Designing a minibinder against a GNAT superfamily N-acetyltransferase

The target was a GNAT superfamily N-acetyltransferase from Actinomycetes, or possibly one domain of it: MSLRIVRARPEDAFIVAALSLQFAIAVDGSREDGYLDRAAEHWVRHRGQLPTWFAERDGAHAGYLQASLSPTTTWPGVADGSRGQLWIHSMFVASDHRRAGVGSALLSACEIWANEAGIGVIRLRCEAGAEQFYDAAGYASAREVREKRLRPLR

The starting binder had 92 residues: EKFRILNRLLLKLVDIVAGNEDIDEEDVERLLMRLDLIIEMKEVTGNSFPPSVADRIEAALEKFIKKFPDNEELQKKINKIMEKLEKNVEKR

In silico complex, binder last:
Amino acid sequence: MSLRIVRARPEDAFIVAALSLQFAIAVDGSREDGYLDRAAEHWVRHRGQLPTWFAERDGAHAGYLQASLSPTTTWPGVADGSRGQLWIHSMFVASDHRRAGVGSALLSACEIWANEAGIGVIRLRCEAGAEQFYDAAGYASAREVREKRLRPLR
Amino acid sequence: EKFRILNRLLLKLVDIVAGNEDIDEEDVERLLMRLDLIIEMKEVTGNSFPPSVADRIEAALEKFIKKFPDNEELQKKINKIMEKLEKNVEKR
Repeated sequence: MSLRIVRARPEDAFIVAALSLQFAIAVDGSREDGYLDRAAEHWVRHRGQLPTWFAERDGAHAGYLQASLSPTTTWPGVADGSRGQLWIHSMFVASDHRRAGVGSALLSACEIWANEAGIGVIRLRCEAGAEQFYDAAGYASAREVREKRLRPLR
Repeated sequence: EKFRILNRLLLKLVDIVAGNEDIDEEDVERLLMRLDLIIEMKEVTGNSFPPSVADRIEAALEKFIKKFPDNEELQKKINKIMEKLEKNVEKR
């Protein structure tokens, strides 16, 4: 049994796009003609702000994690890096690979990278049913976060 | 040209692997896994490879068969990928 986490390089953009499509199909069946090329191009262009990891397990791609890195701001007496935040917006584990440590390994790789980069906080929107997973990984509720939608989701 | 960027990036990866004299069987197996995913996604979306892209991928795969002549299991995996690829090539 082998599980390997890979941080995506520019040459892996087509894998990032493929996994993004697989995730979208799994969530709600979303499709778009030409999405693979659009997603790959977008990720290559923005990859400095979209760190991505994918999991290889038993000869298959088992899942991926993608985050966005917010620009830092400044504050008197506070190191610039400590105000940076990483927002995890995609965490997907294929159904055949669940309960095999894939999600934890992806999250751990992201956390290690964030620590080495000096990022001060990792945030995410927790889906229903994932609370125990993220609680066990040390993620606390941050109920002070406020949201206002300016546009319909379409 | 649909999937121009995706095809270019895929060929770049294939060229990197095929051009590495020190590659081992595990490197080839990881490339096959990546090809399998891309072929599957093209099938799911009703898309195909340009013949020139498919020809270059097949040439690299044939090179791997020659490099590992005693590994019948790997050759079976490579041949399976070639069959899937050929089923997903644009009409010439």

The site centered on a hydrophobic patch of target helices, including F14, I15, A18, L19, L21 and L36. Around it lay the target's acidic E11, D12, D37, E41 and E56, its basic R4 and R9, and a stretch from G59 to H61. The binder approached with its first two helices and N-terminal loop.

All structures and effects here came from computational prediction, and none was measured in an experiment. Each round introduced binder mutations into the parent sequence, meaning the best design up to that point.

Round 1 combined R30N and N47H, and the predicted effect was strongly negative. In the parent, R30 on helix 2 lay against target R4 despite their shared charge, while the binder's loop residue N47 only grazed target D33. The variant could not be placed reliably on the target, so its contacts offered no explanation.

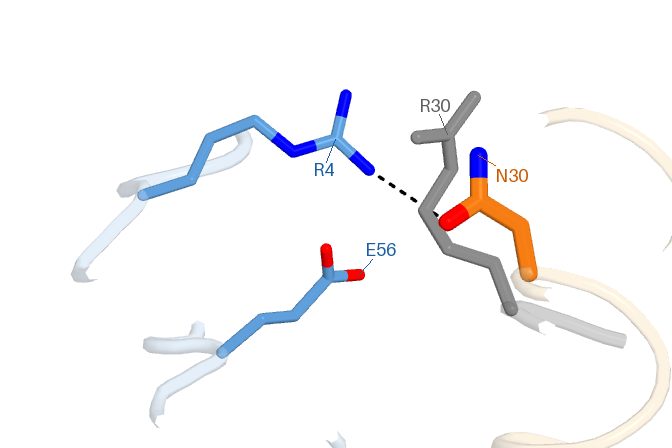
R30N is shown near target R4 and E56, with the old side chain in gray, the new one in orange and target residues in blue. These views use one predicted model apiece and draw its polar contacts as dashes; a bond that most other predictions lack is treated as absent in the text.

Round 2 tried R4H with L9V, which had a negative predicted effect. Binder R4 had made a backbone hydrogen bond to target D37, and binder L9, on helix 1, had brushed target residues including P10, F14 and V44. Both side chains became shorter, but the new binding arrangement was too uncertain to show which mattered.

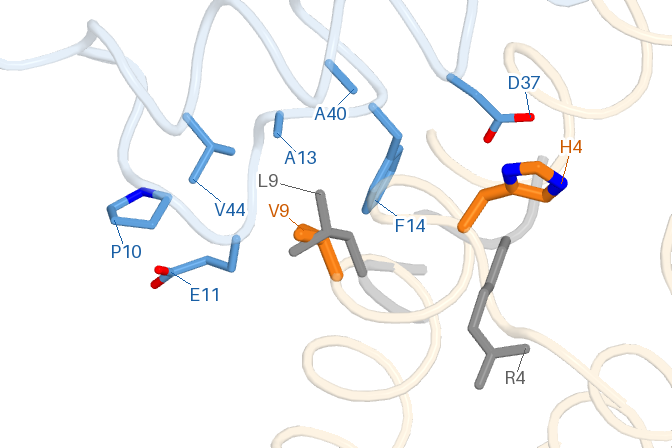
L9V and R4H are shown with target P10, E11, A13, F14, D37, A40 and V44.

In round 3, F3M and R34A were together neutral in the prediction, and the parent sequence was retained. Binder F3 had rested on target L36, whereas methionine found no lasting partner. On helix 2, alanine gave up the arginine's salt bridges to target D12 and E56 but still touched F14 and I15. It also removed a positive charge near target R9, which may have offset the losses.

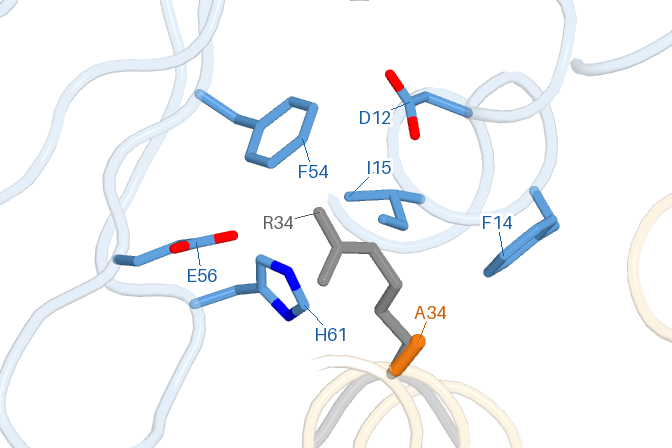
R34A is shown with target D12, F14, I15, F54, E56 and H61.

Round 4 made two mutations in helix 2, M33L and I38V, with a large negative predicted effect. Binder M33 had stretched across target E56, G59, A60 and H61, and binder I38 had leaned on target F14. No dependable complex emerged. Although both mutations look conservative, leucine branches where methionine is slender, and valine is a carbon short of isoleucine, so either could have spoiled the fit.

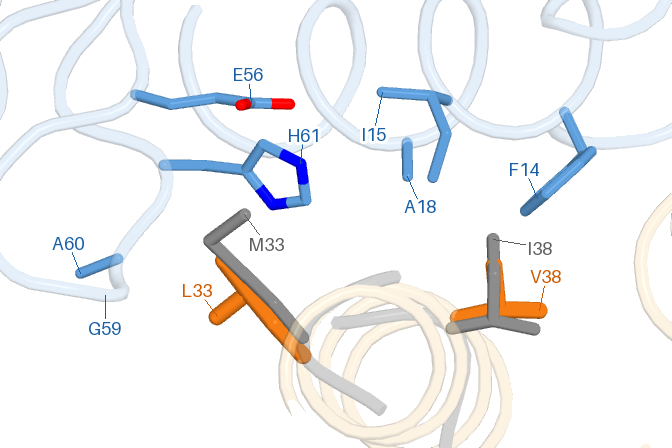
M33L and I38V appear beside target F14, I15, A18, E56 and G59 to H61.

Round 5 paired L10W with I38E. The predicted effect was strongly negative, and the variant's placement was uncertain. Both original side chains had lain against target F14. Tryptophan may have crowded that ring, and glutamate would have brought a charge into hydrophobic surroundings, where shedding its water is costly.

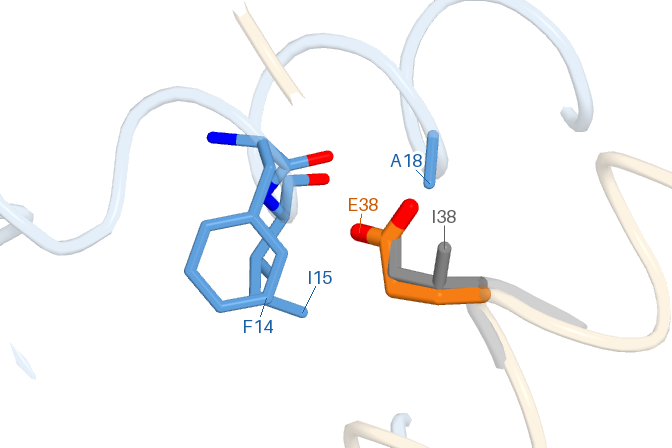
I38E, laid onto the parent's pose, is shown with target F14, I15 and A18.

For F3L and M33D in round 6, the predicted effect was again strongly negative. The mutations altered the binder's contact points with target L36 and with the E56 to H61 region, and left no trustworthy arrangement to inspect. Aspartate plausibly lacked methionine's reach and was repelled by target E56, though F3L could also have contributed.

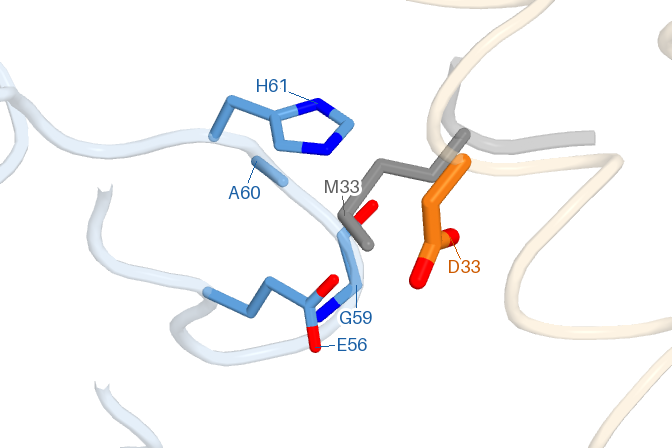
M33D is shown with target E56, G59, A60 and H61.

Round 7 introduced I16R and R34K, and the predicted effect was strongly positive. On helix 1, I16 had simply touched target E11; arginine added a salt bridge to it, while also lying against the like-charged target R9. At position 34, lysine kept the salt bridge to target D12, lost the one to E56, and sat among target I15, F54 and H61, no longer close to R9.

Better charge pairing at this acidic rim may explain the gain, but neither mutation was tested alone, and the whole binder shifted. Its I5 left target D37 and E41, while its L6 settled against target D37 and A40. This variant became the parent sequence.

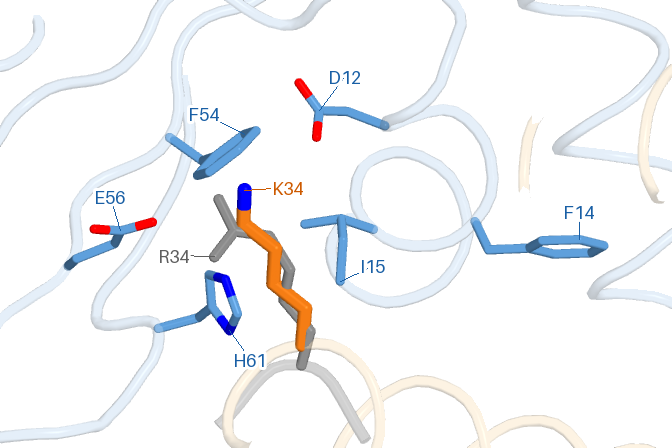
R34K is shown among target D12, F14, I15, F54, E56 and H61.

Round 8 tested M41G and G46N, with a neutral predicted effect. Glycine surrendered most of the contact that M41, on helix 2, had made with target A18, L21 and L36, and binder K34 lost its salt bridge. In exchange, the new loop asparagine hydrogen-bonded to target D33, and binder V44 and T45 closed onto target L21. Gains and losses may have cancelled, and neither mutation was kept.

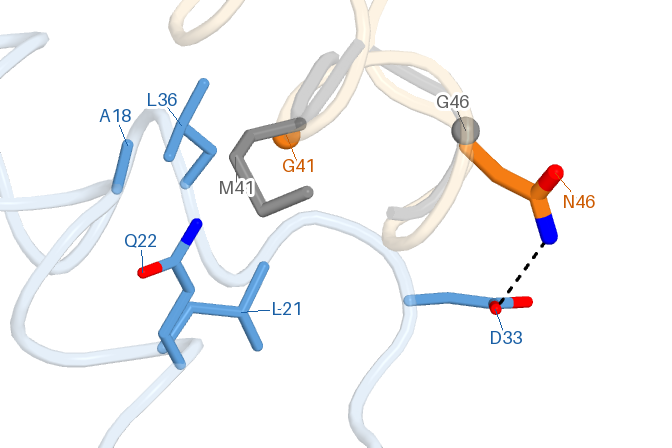
M41G and G46N are shown with target A18, L21, Q22, D33 and L36.

Round 9 combined L6P with G46N; the prediction was essentially unchanged, and the parent stayed. Near the start of helix 1, proline retained leucine's contacts with target F14, A40 and E41 but not those with D37 and V44. Binder N46 again hydrogen-bonded to target D33, and binder R4 gained a salt bridge to target E41. Proline was probably tolerated because the first turn of a helix does not need the backbone NH that it lacks.

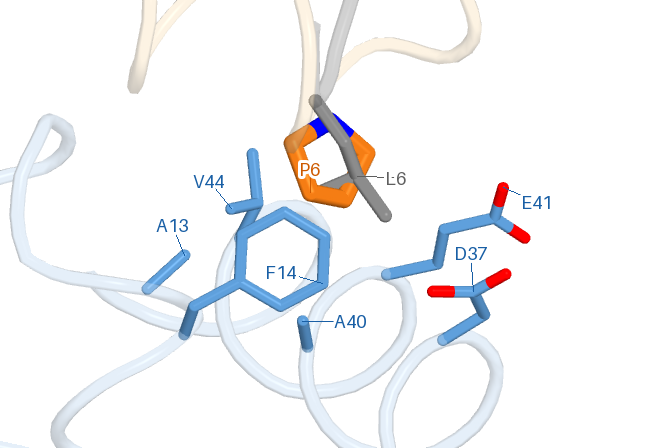
L6P appears with target A13, F14, D37, A40, E41 and V44.

Round 10 combined L6P with I5E, and the predicted effect was positive. Binder I5 had no stable contact in the parent, whereas glutamate rested on target V44. Proline sat as in round 9, and once more binder R4 paired with target E41 and binder N7 reached target F14. The comparison pointed toward I5E, although G46N was also absent and proline may have been needed. Glutamate can pack through its methylene groups, and its charge suits a helix N-terminus. Both mutations joined the parent sequence.

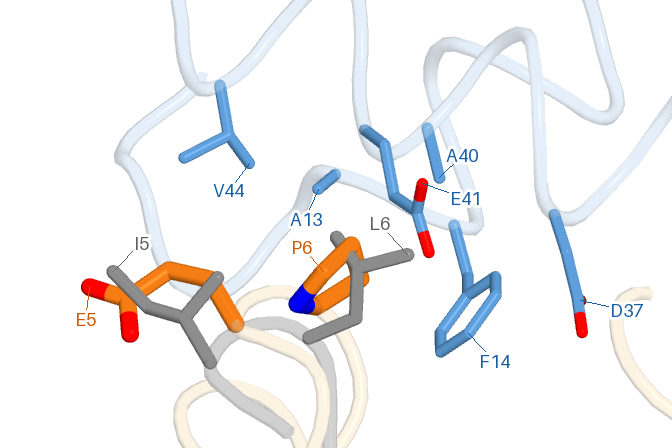
L6P and I5E appear with target A13, F14, D37, A40, E41 and V44.

The mutations of round 11, L61F in helix 3 and K87G in helix 4, had a neutral predicted effect and were not adopted. Neither position engaged the target consistently before or after, which probably explains the indifference.

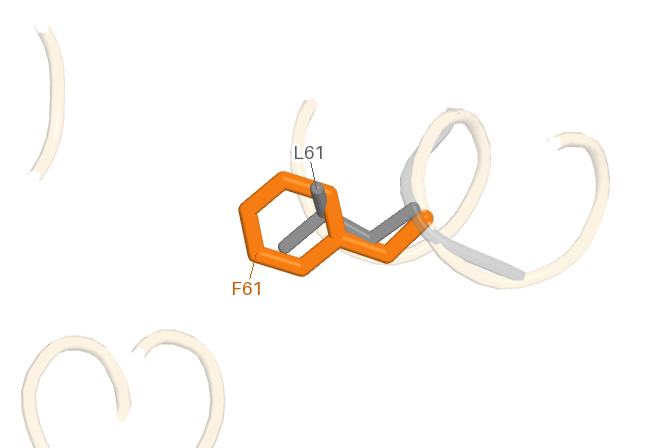
L61F is shown with no target residue near enough to draw.

Round 12 brought together L9V and R30Q, for a negative predicted effect. Binder L9 had spanned target P10 and V44; valine touched P10 and E11 instead. Glutamine removed the like-charge pairing with target R4, but also most of the contact. Lost packing at either position may have outweighed any electrostatic relief.

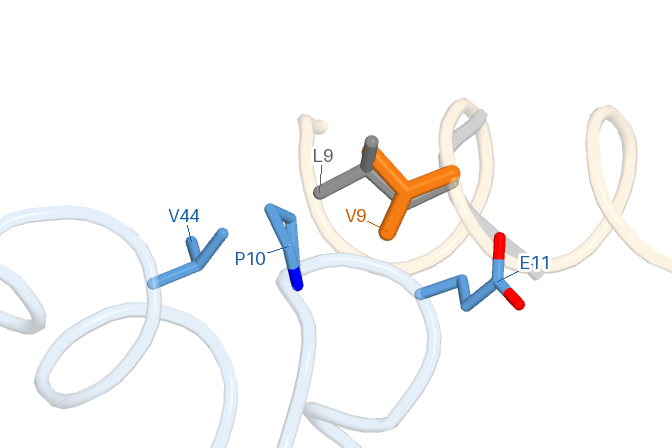
L9V is shown beside target P10, E11 and V44.

In round 13, K34R was accompanied by V44S, and the predicted effect was negative. Arginine kept the salt bridge to target D12 and regained the one to E56, but approached target R4 and left H61. Binder position 44 only skimmed the target with either side chain. The result fitted a preference for lysine at 34 without isolating it, and showed that an extra salt bridge need not improve a design.

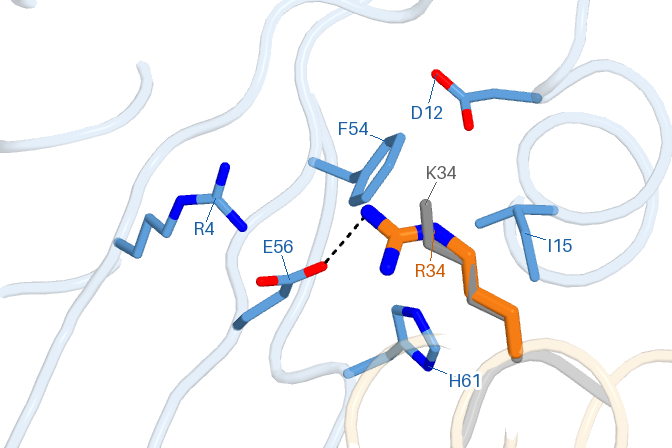
K34R is shown among target R4, D12, I15, F54, E56 and H61.

Round 14 tried L9M and I38V, which came out negative in the prediction. Like valine before it, methionine at 9 traded target V44 for E11. Valine at 38 still touched target F14 and I15, as isoleucine had. Looser packing was possible, but the contacts did not clearly explain the decline.

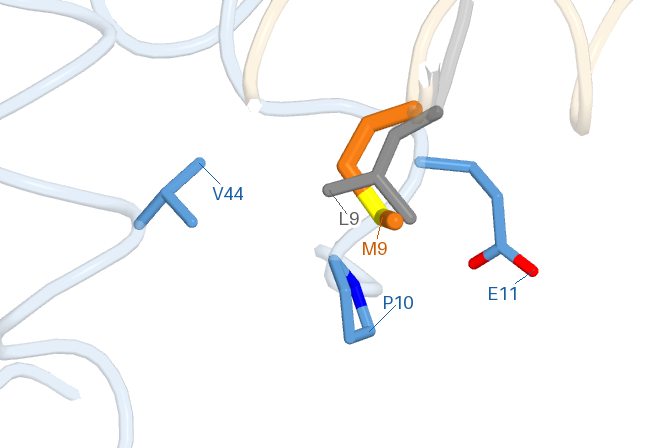
L9M is shown beside target P10, E11 and V44.

Round 15 paired M33T with K42V, and the predicted effect was strongly negative. Threonine hydrogen-bonded to the backbone of target G59 but fell short of E56. On helix 2, K42 had lain across target F14 and L36 and formed a salt bridge with D37; valine kept only L36. Binder T45 also lost its backbone hydrogen bond to target G34. The new polar contact apparently could not repay these losses.

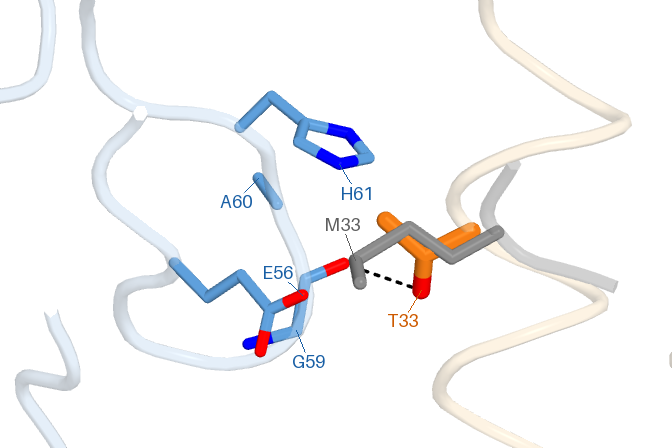
M33T is shown with target E56, G59, A60 and H61.

Round 16 made L9G and N47S, with a negative predicted effect. Glycine gave up the packing on target P10 and V44. Binder N47, marginal in the starting design, had in this parent hydrogen-bonded to target D37 and to the backbone of L36 and D37, whereas the shorter serine scarcely reached D37. Either loss could have accounted for the result.

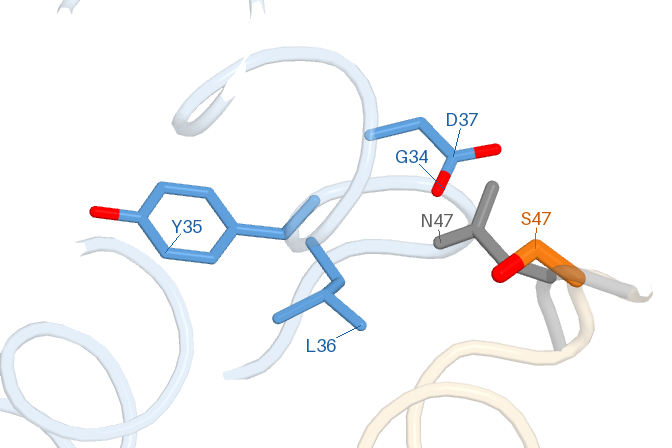
N47S is shown with target G34, Y35, L36 and D37.

The best design overall came from round 10 and carried I5E, L6P, I16R and R34K. It was predicted to be far better than the start, with a confidently modelled interface: EKFREPNRLLLKLVDRVAGNEDIDEEDVERLLMKLDLIIEMKEVTGNSFPPSVADRIEAALEKFIKKFPDNEELQKKINKIMEKLEKNVEKR

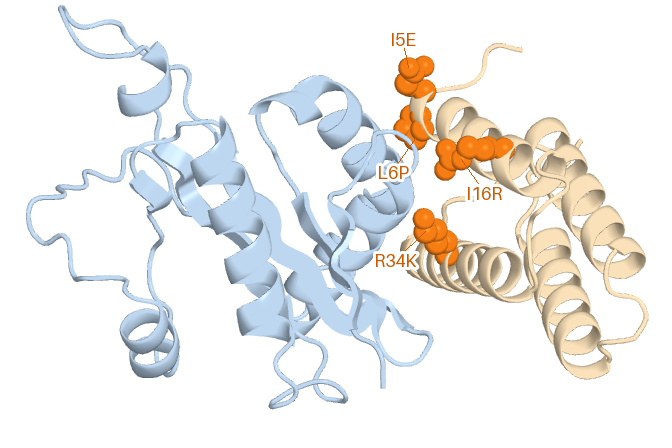
The final complex is shown with the target in pale blue, the binder in pale orange and the side chains that differ from the start as orange spheres.

The predictions favored hydrophobic cover at the center of the site, with binder P6, L10 and I38 around target F14, and binder L37 on target I15, A18 and L19. They also favored a long, unbranched methionine at binder position 33 along target G59 to H61, and leucine at 9 between target P10 and V44. At the rim, the preferred design paired binder R16 with target E11, binder K34 with target D12, binder R4 with target E41, and binder K42 and N47 with target D37, while binder E5 rested on target V44.

Because mutations came in pairs, these individual preferences remained inferences. Every variant that replaced binder L9, R30, M33, I38 or N47 fared worse, even with similar chemistry, whereas loss of M41 was tolerated alongside G46N. The predictions therefore favored keeping side chains long enough to reach the acidic rim, preserving the shapes at binder positions 9, 33 and 38, and avoiding acidic residues against target F14 or beside target E56.